Mutating a minibinder against a NUDIX domain protein

The target is a NUDIX domain-containing protein from Candidatus Saccharibacteria.

Target sequence: MIAGNIIHKKSAGGIVYSSGKFLTLHVTKYGEVVFPKGTIELGETPEQAAVREIAEETGYRVRIKVPLGKVSYEFDEDDGNRYRKTVHYYLFGLIDENEQPKPNREDHENDEGIENLWLSFDDAVTRLTHNESKEKLQKAAGLLNDD

Starting binder sequence: MGEIYDSMSESKQKEAYQRLKEEANKDPDLKEWLKNNQGIDVDDEDDRAWFVQNGYDKLQKLLKKGKIKGKKSKELANKAMKLIKKILLSIAAQ

Computed backbone of the complex, before any changes:
Amino acid sequence: MIAGNIIHKKSAGGIVYSSGKFLTLHVTKYGEVVFPKGTIELGETPEQAAVREIAEETGYRVRIKVPLGKVSYEFDEDDGNRYRKTVHYYLFGLIDENEQPKPNREDHENDEGIENLWLSFDDAVTRLTHNESKEKLQKAAGLLNDD
Amino acid sequence: MGEIYDSMSESKQKEAYQRLKEEANKDPDLKEWLKNNQGIDVDDEDDRAWFVQNGYDKLQKLLKKGKIKGKKSKELANKAMKLIKKILLSIAAQ
């Protein structure tokens, strides 16, 4: 098969840590547990996009503590195109630990049953759906333990 | 301009974003603006590929909507668009 078009996508997001727990999203429609992330738009840096996407998907205002690295991977979609996606991951802290989250989720996100889920390290290791997420969790935990 | 890039062979696409790196590195103001204002690091291959594929059409849309503010930023946005167009049309003519 002749290689088709490659469509390039850029995303940013990551891991919010507070008081011994890690913020994830439970996507109840698919039974998945993932870290928040979303599309980087032209006109913002990966850091700006990450902070914005965390606020939009989870409702928490965050500050970046440290980058967790960039990951790139390719996949095919039913539209006949091949995609190359790059994801910038960051470790975040909460700006205000007492603030109630006010997520601004789109209609399709509400249909998927997306819920914030604060997990201990052990629970996150078990419940995160994808190995990539587990790897970023391990990196984050290591950095948090290395004073 | 994304359609022109998408119609190219993989080798021509690689040539296009390699030329973007070469030309942008000759223009420090453009390079800095791309990185700090638009989130595009021309030394990063994924950013170059994304920008050559998407940058012209997206910058054109932002300019049309008045989303790029300031005389210098408008000048650099137009310069980036002209550079992408020059690269893609030159390679498509091969």

All the structures and effects on binding that we discuss come from computer predictions, not from measurements.

We begin with Q53T, in the binder's fourth helix, where Gln53 hydrogen-bonds to the backbone of the target's Ile6 and His8. The mutation is predicted to impair binding severely. The mutant cannot be placed reliably on the target, so we have no new contacts to inspect, but threonine is probably too short to reach that strand.

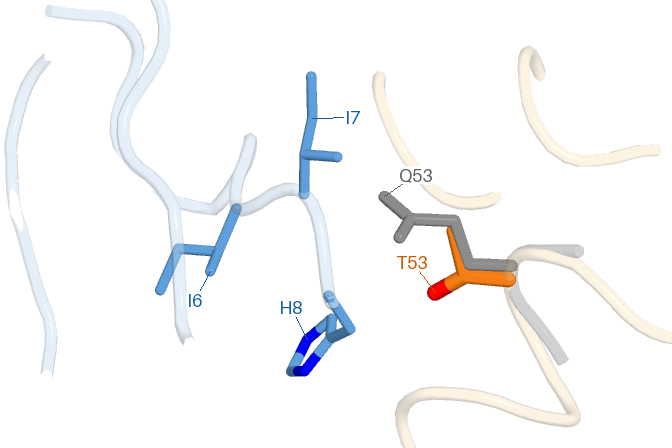
The Q53T site beside target Ile6, Ile7 and His8, with the old side chain in gray, the new one in orange and target residues in blue. Each close-up shows one of several predicted models, with close polar atoms joined by dashes; the text goes by what most predictions agree on, which may be fewer bonds.

Next comes Q38M, in the binder's third helix. Gln38 rests against the target's Leu42 and hydrogen-bonds to the backbone of its Gly43. The modelled interface improves, and this becomes the best design so far. Met38 lies against both residues and makes a main-chain hydrogen bond with Gly43. A flexible, nonpolar side chain likely suits this target loop better than an amide does.

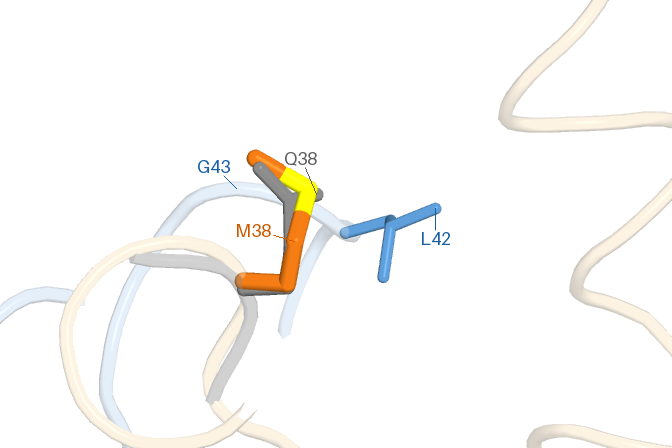
Q38M, with target Leu42 and Gly43.

With Met38 in place, consider W50F. The binder's Trp50 spreads across target His8, Lys9, Lys10 and Leu42. This mutant is strongly disfavored by the calculation, and no dependable bound arrangement emerges. Presumably the smaller phenyl ring cannot span strand and loop as the indole does.

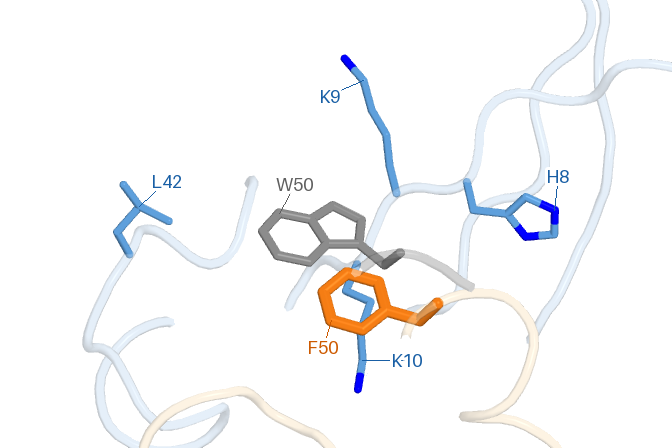
W50F, with target His8, Lys9, Lys10 and Leu42.

N54Q lengthens the binder's Asn54, which only grazes target His8. The mutant is predicted to bind more tightly, so we carry Gln54 forward with Met38. Gln54 hydrogen-bonds to the backbone of His8, suggesting that the extra methylene brings the amide within reach. Elsewhere, binder Lys58 settles against target Leu42, while binder Asp6 loses contact with target Asn5.

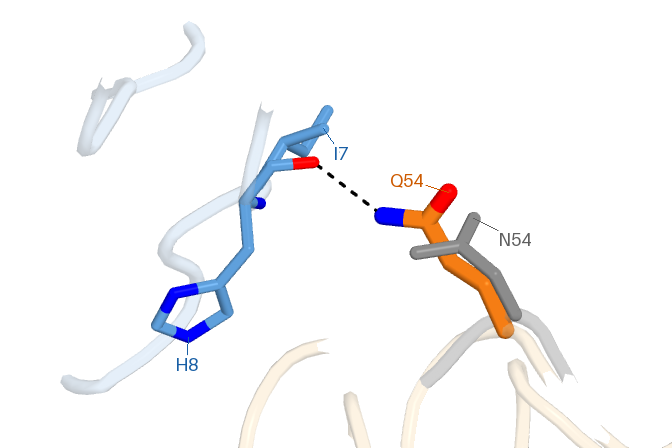
N54Q, with target Ile7 and His8.

What about F51Y, which adds a hydroxyl to a binder ring that sits against target Leu42? The modelled interface deteriorates, and Phe51 stays. The tyrosine hardly meets the leucine, perhaps because the ring shifts to accommodate its polar tip.

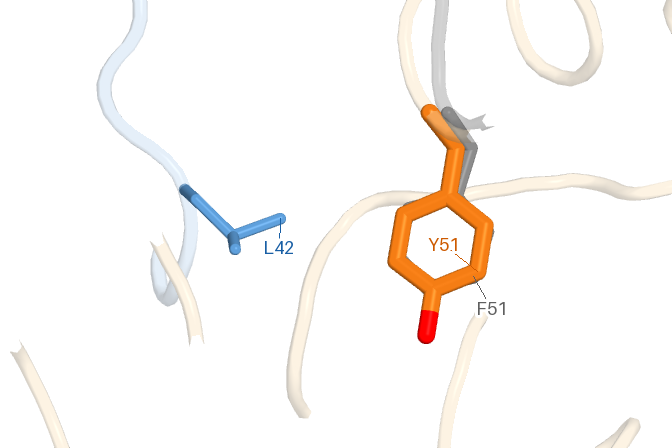
F51Y, with target Leu42.

R48Q replaces Arg48, a residue of the binder's fourth helix with no lasting contact to the target. Predicted binding is essentially unchanged, and the mutation is not kept. Glutamine finds no regular partner either, which probably explains why the swap matters so little.

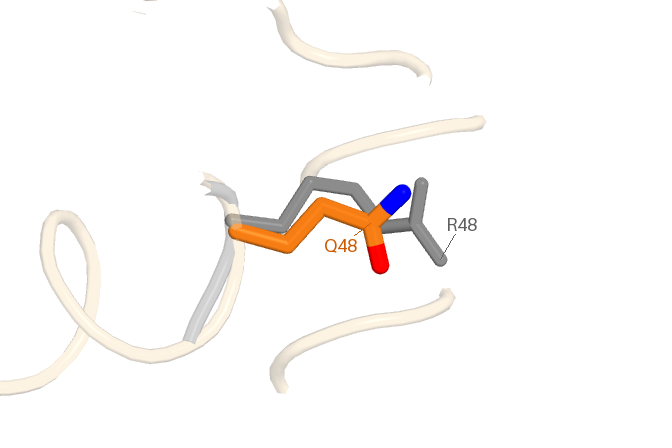
R48Q, with no target residue near enough to be drawn.

M38Q restores the binder's original glutamine, now alongside Gln54, in place of the methionine that covers target Leu42 and Gly43. The calculation disfavors it, so we keep Met38. Glutamine still touches Leu42 and hydrogen-bonds to the backbone of Gly43, but no longer fits closely against that glycine. This supports the idea that methionine's advantage lies in packing.

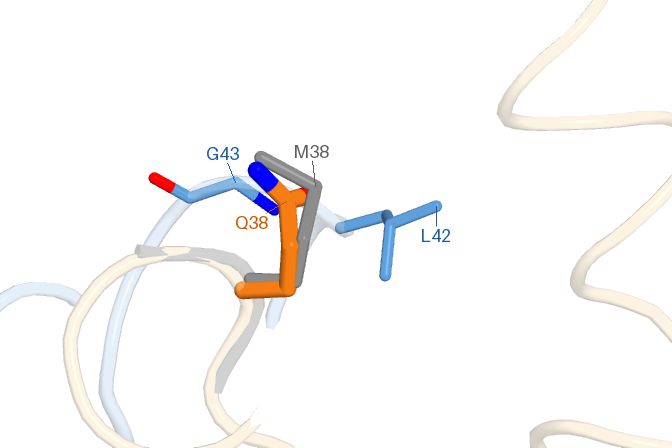
M38Q, with target Leu42 and Gly43.

We move next door, into a binder loop, for G39R. Gly39 uses its backbone to hydrogen-bond with target Lys10. This mutant is predicted to bind far more weakly. The Lys10 bond is gone, and Arg39 lies along target Gly43, Glu44 and Thr45. Binder Met38 loses its packing against Gly43, while binder Tyr5 and Glu10 pick up target His8 and Ile6, respectively. Such distant changes suggest that the binder shifts to make room for the side chain.

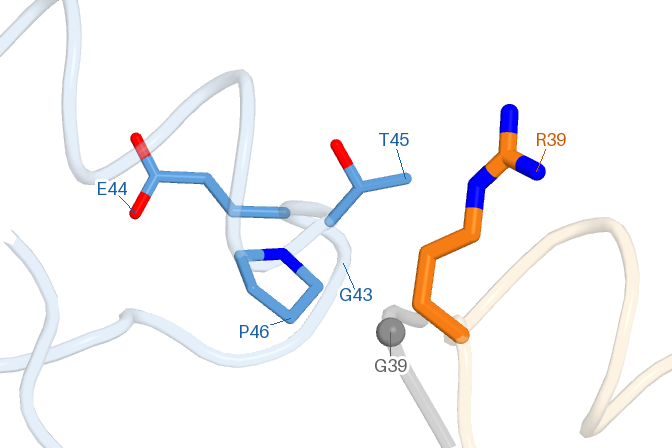
G39R, with target Gly43, Glu44, Thr45 and Pro46.

G39Y puts an aromatic ring in place of that same glycine, the partner of target Lys10. The modelled interface deteriorates sharply. Tyr39 meets the same target residues as the arginine did, and binder Tyr5 and Glu10 gain the same contacts. The Lys10 bond disappears, along with the main-chain bond from binder Met38 to target Gly43 and the salt bridge from binder Asp46 to target Lys70. Since tyrosine is neutral, charge alone is unlikely to be the trouble.

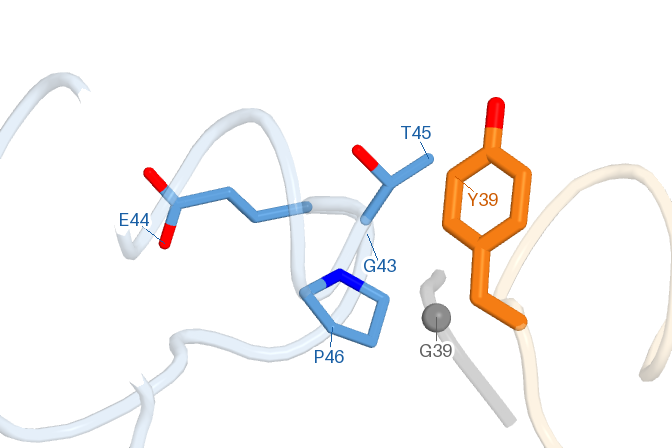
G39Y, with target Gly43, Glu44, Thr45 and Pro46.

In the binder's third helix, N37T changes an asparagine that just brushes target Gly43 and Glu44. The mutation is predicted to improve binding, and Thr37 joins Met38 and Gln54 in the best design so far. Threonine touches the same residues just as lightly, so the contacts do not explain the gain.

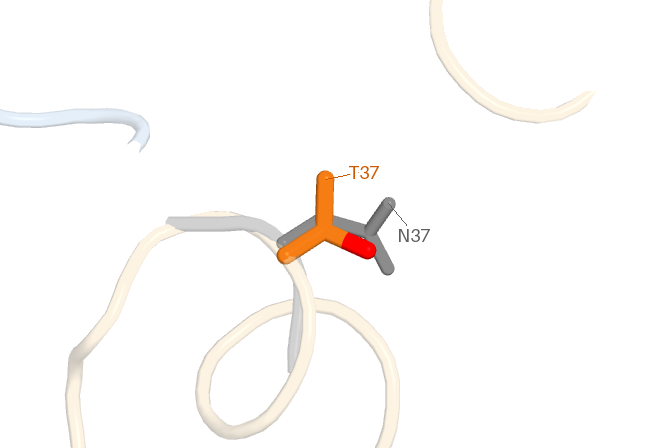
N37T, with no target residue near enough to be drawn.

Now take L59Y. Leu59 belongs to the group of binder side chains that surround target Leu42. The calculation disfavors this mutant heavily. Tyr59 makes only glancing contact with Leu42, and a reasonable guess is that a long, rigid ring cannot fit where the compact leucine does.

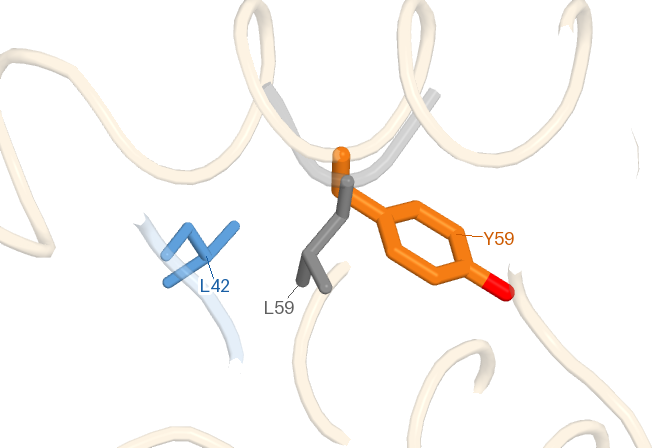
L59Y, with target Leu42.

A49S adds a hydroxyl to the binder's Ala49, whose methyl group lies against target His8. Weaker binding is predicted, so alanine remains. Ser49 keeps the contact, and binder Gln53 now leans on His8 as well, so no lost contact accounts for the result. There may be a cost to partly burying the hydroxyl.

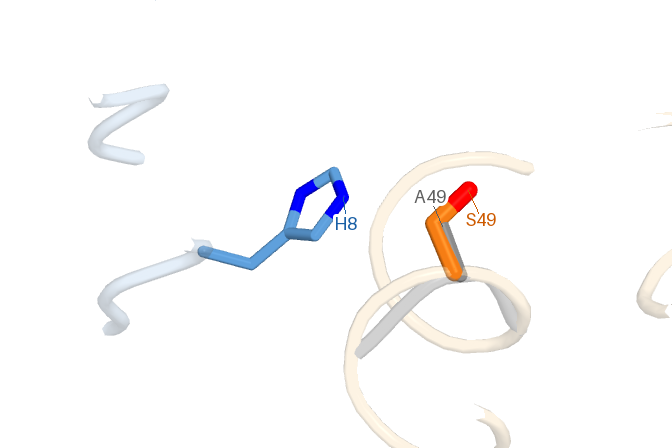
A49S, with target His8.

G39N returns us to the binder glycine that bonds to target Lys10, this time with asparagine, a residue that often substitutes for glycine in turns. It is predicted to impair binding greatly. Asn39 touches target Glu44 and Thr45, the Lys10 bond is lost, and binder Tyr5 and Glu10 again reach the target strand. Charged, aromatic and small polar replacements thus behave alike, which suggests that this loop sits best with no side chain here.

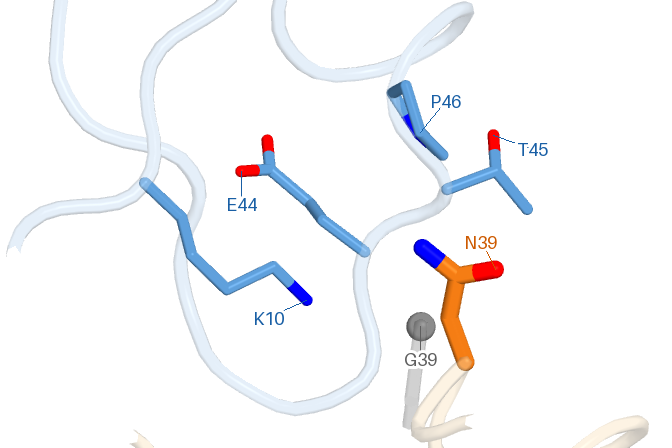
G39N, with target Lys10, Glu44, Thr45 and Pro46.

L62R exchanges the binder's Leu62, another neighbor of target Leu42, for arginine. Here the modelled interface deteriorates, and we retain the leucine. Arg62 stays against Leu42 and even hydrogen-bonds to its backbone. That bond probably does not repay the cost of bringing a charge into a nonpolar cluster.

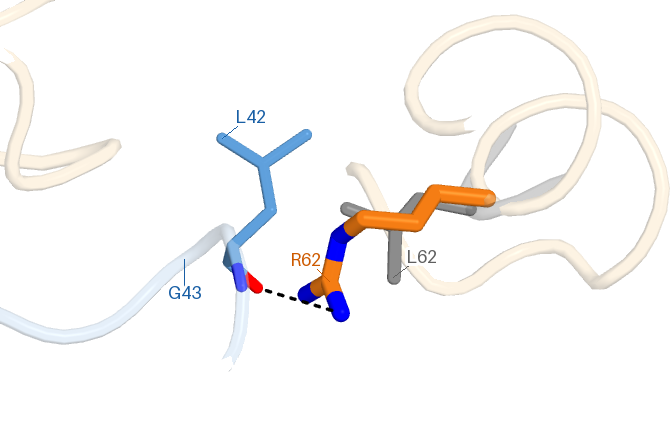
L62R, with target Leu42 and Gly43.

M38E places a carboxylate where the binder's Met38 lies over target Leu42 and Gly43. The mutant is predicted to bind much more weakly and is set aside. Glu38 hydrogen-bonds to the backbone of Gly43, but the packing against both residues is gone. Methionine, then glutamine, then glutamate: the order suggests that the more polar the side chain, the less it suits this spot.

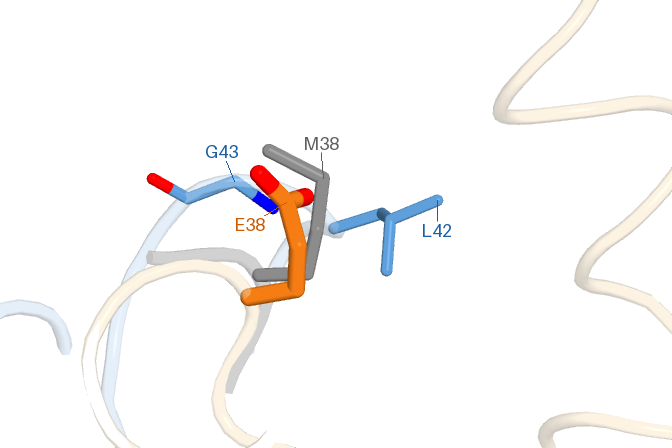
M38E, with target Leu42 and Gly43.

Q53F offers a large hydrophobic ring in place of the binder amide that bonds to the backbone of target Ile6 and His8. It is strongly disfavored by the calculation, which gives no trustworthy placement of the binder. Phenylalanine has size but no hydrogen-bonding group, and threonine has such a group but little length, so the position appears to need both reach and polarity.

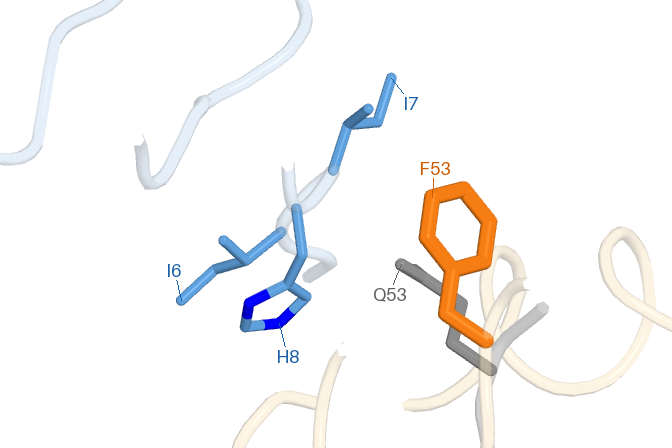
Q53F, with target Ile6, Ile7 and His8.

The best design overall is therefore N37T/Q38M/N54Q. It is predicted to bind far more tightly than the starting design, and its interface is modelled with confidence.

Final binder sequence: MGEIYDSMSESKQKEAYQRLKEEANKDPDLKEWLKNTMGIDVDDEDDRAWFVQQGYDKLQKLLKKGKIKGKKSKELANKAMKLIKKILLSIAAQ

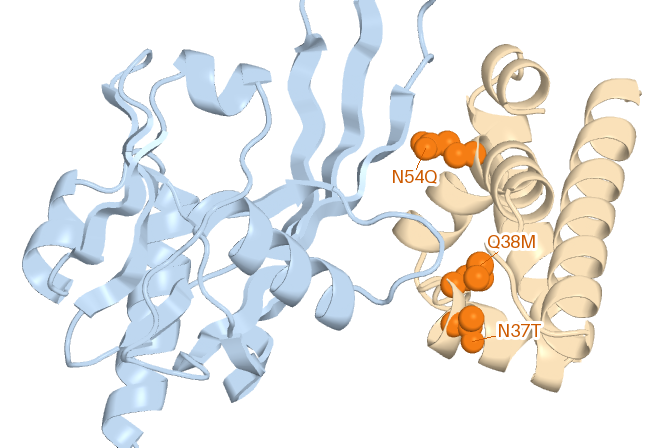
The whole final complex, with the target in pale blue, the binder in pale orange and the side chains of N37T/Q38M/N54Q as orange spheres.

So what does this target want from a binder? Around its Leu42, the predictions favor a largely nonpolar cradle, formed by the binder's Met38, Ile40, Trp50, Phe51, Leu59 and Leu62, with Lys58 alongside. Along the target strand at Ile6 and His8, they favor amides long enough to reach the backbone, as binder Gln53 and Gln54 are, together with a small nonpolar Ala49 and the broad ring of Trp50. They also favor glycine at binder position 39 and, for reasons the contacts leave open, threonine at 37.

The binder's Asp44, Asp46 and Asp47 form modelled salt bridges with the target's basic patch of Lys10, Lys70 and Arg84, although no mutant tests them directly. The changes to avoid in the binder, as far as these predictions go, are a side chain at 39, a smaller ring at 50, loss of the amide at 53, a hydroxyl at 49, and tyrosine or a charge in place of the nonpolar residues that enclose the target's Leu42.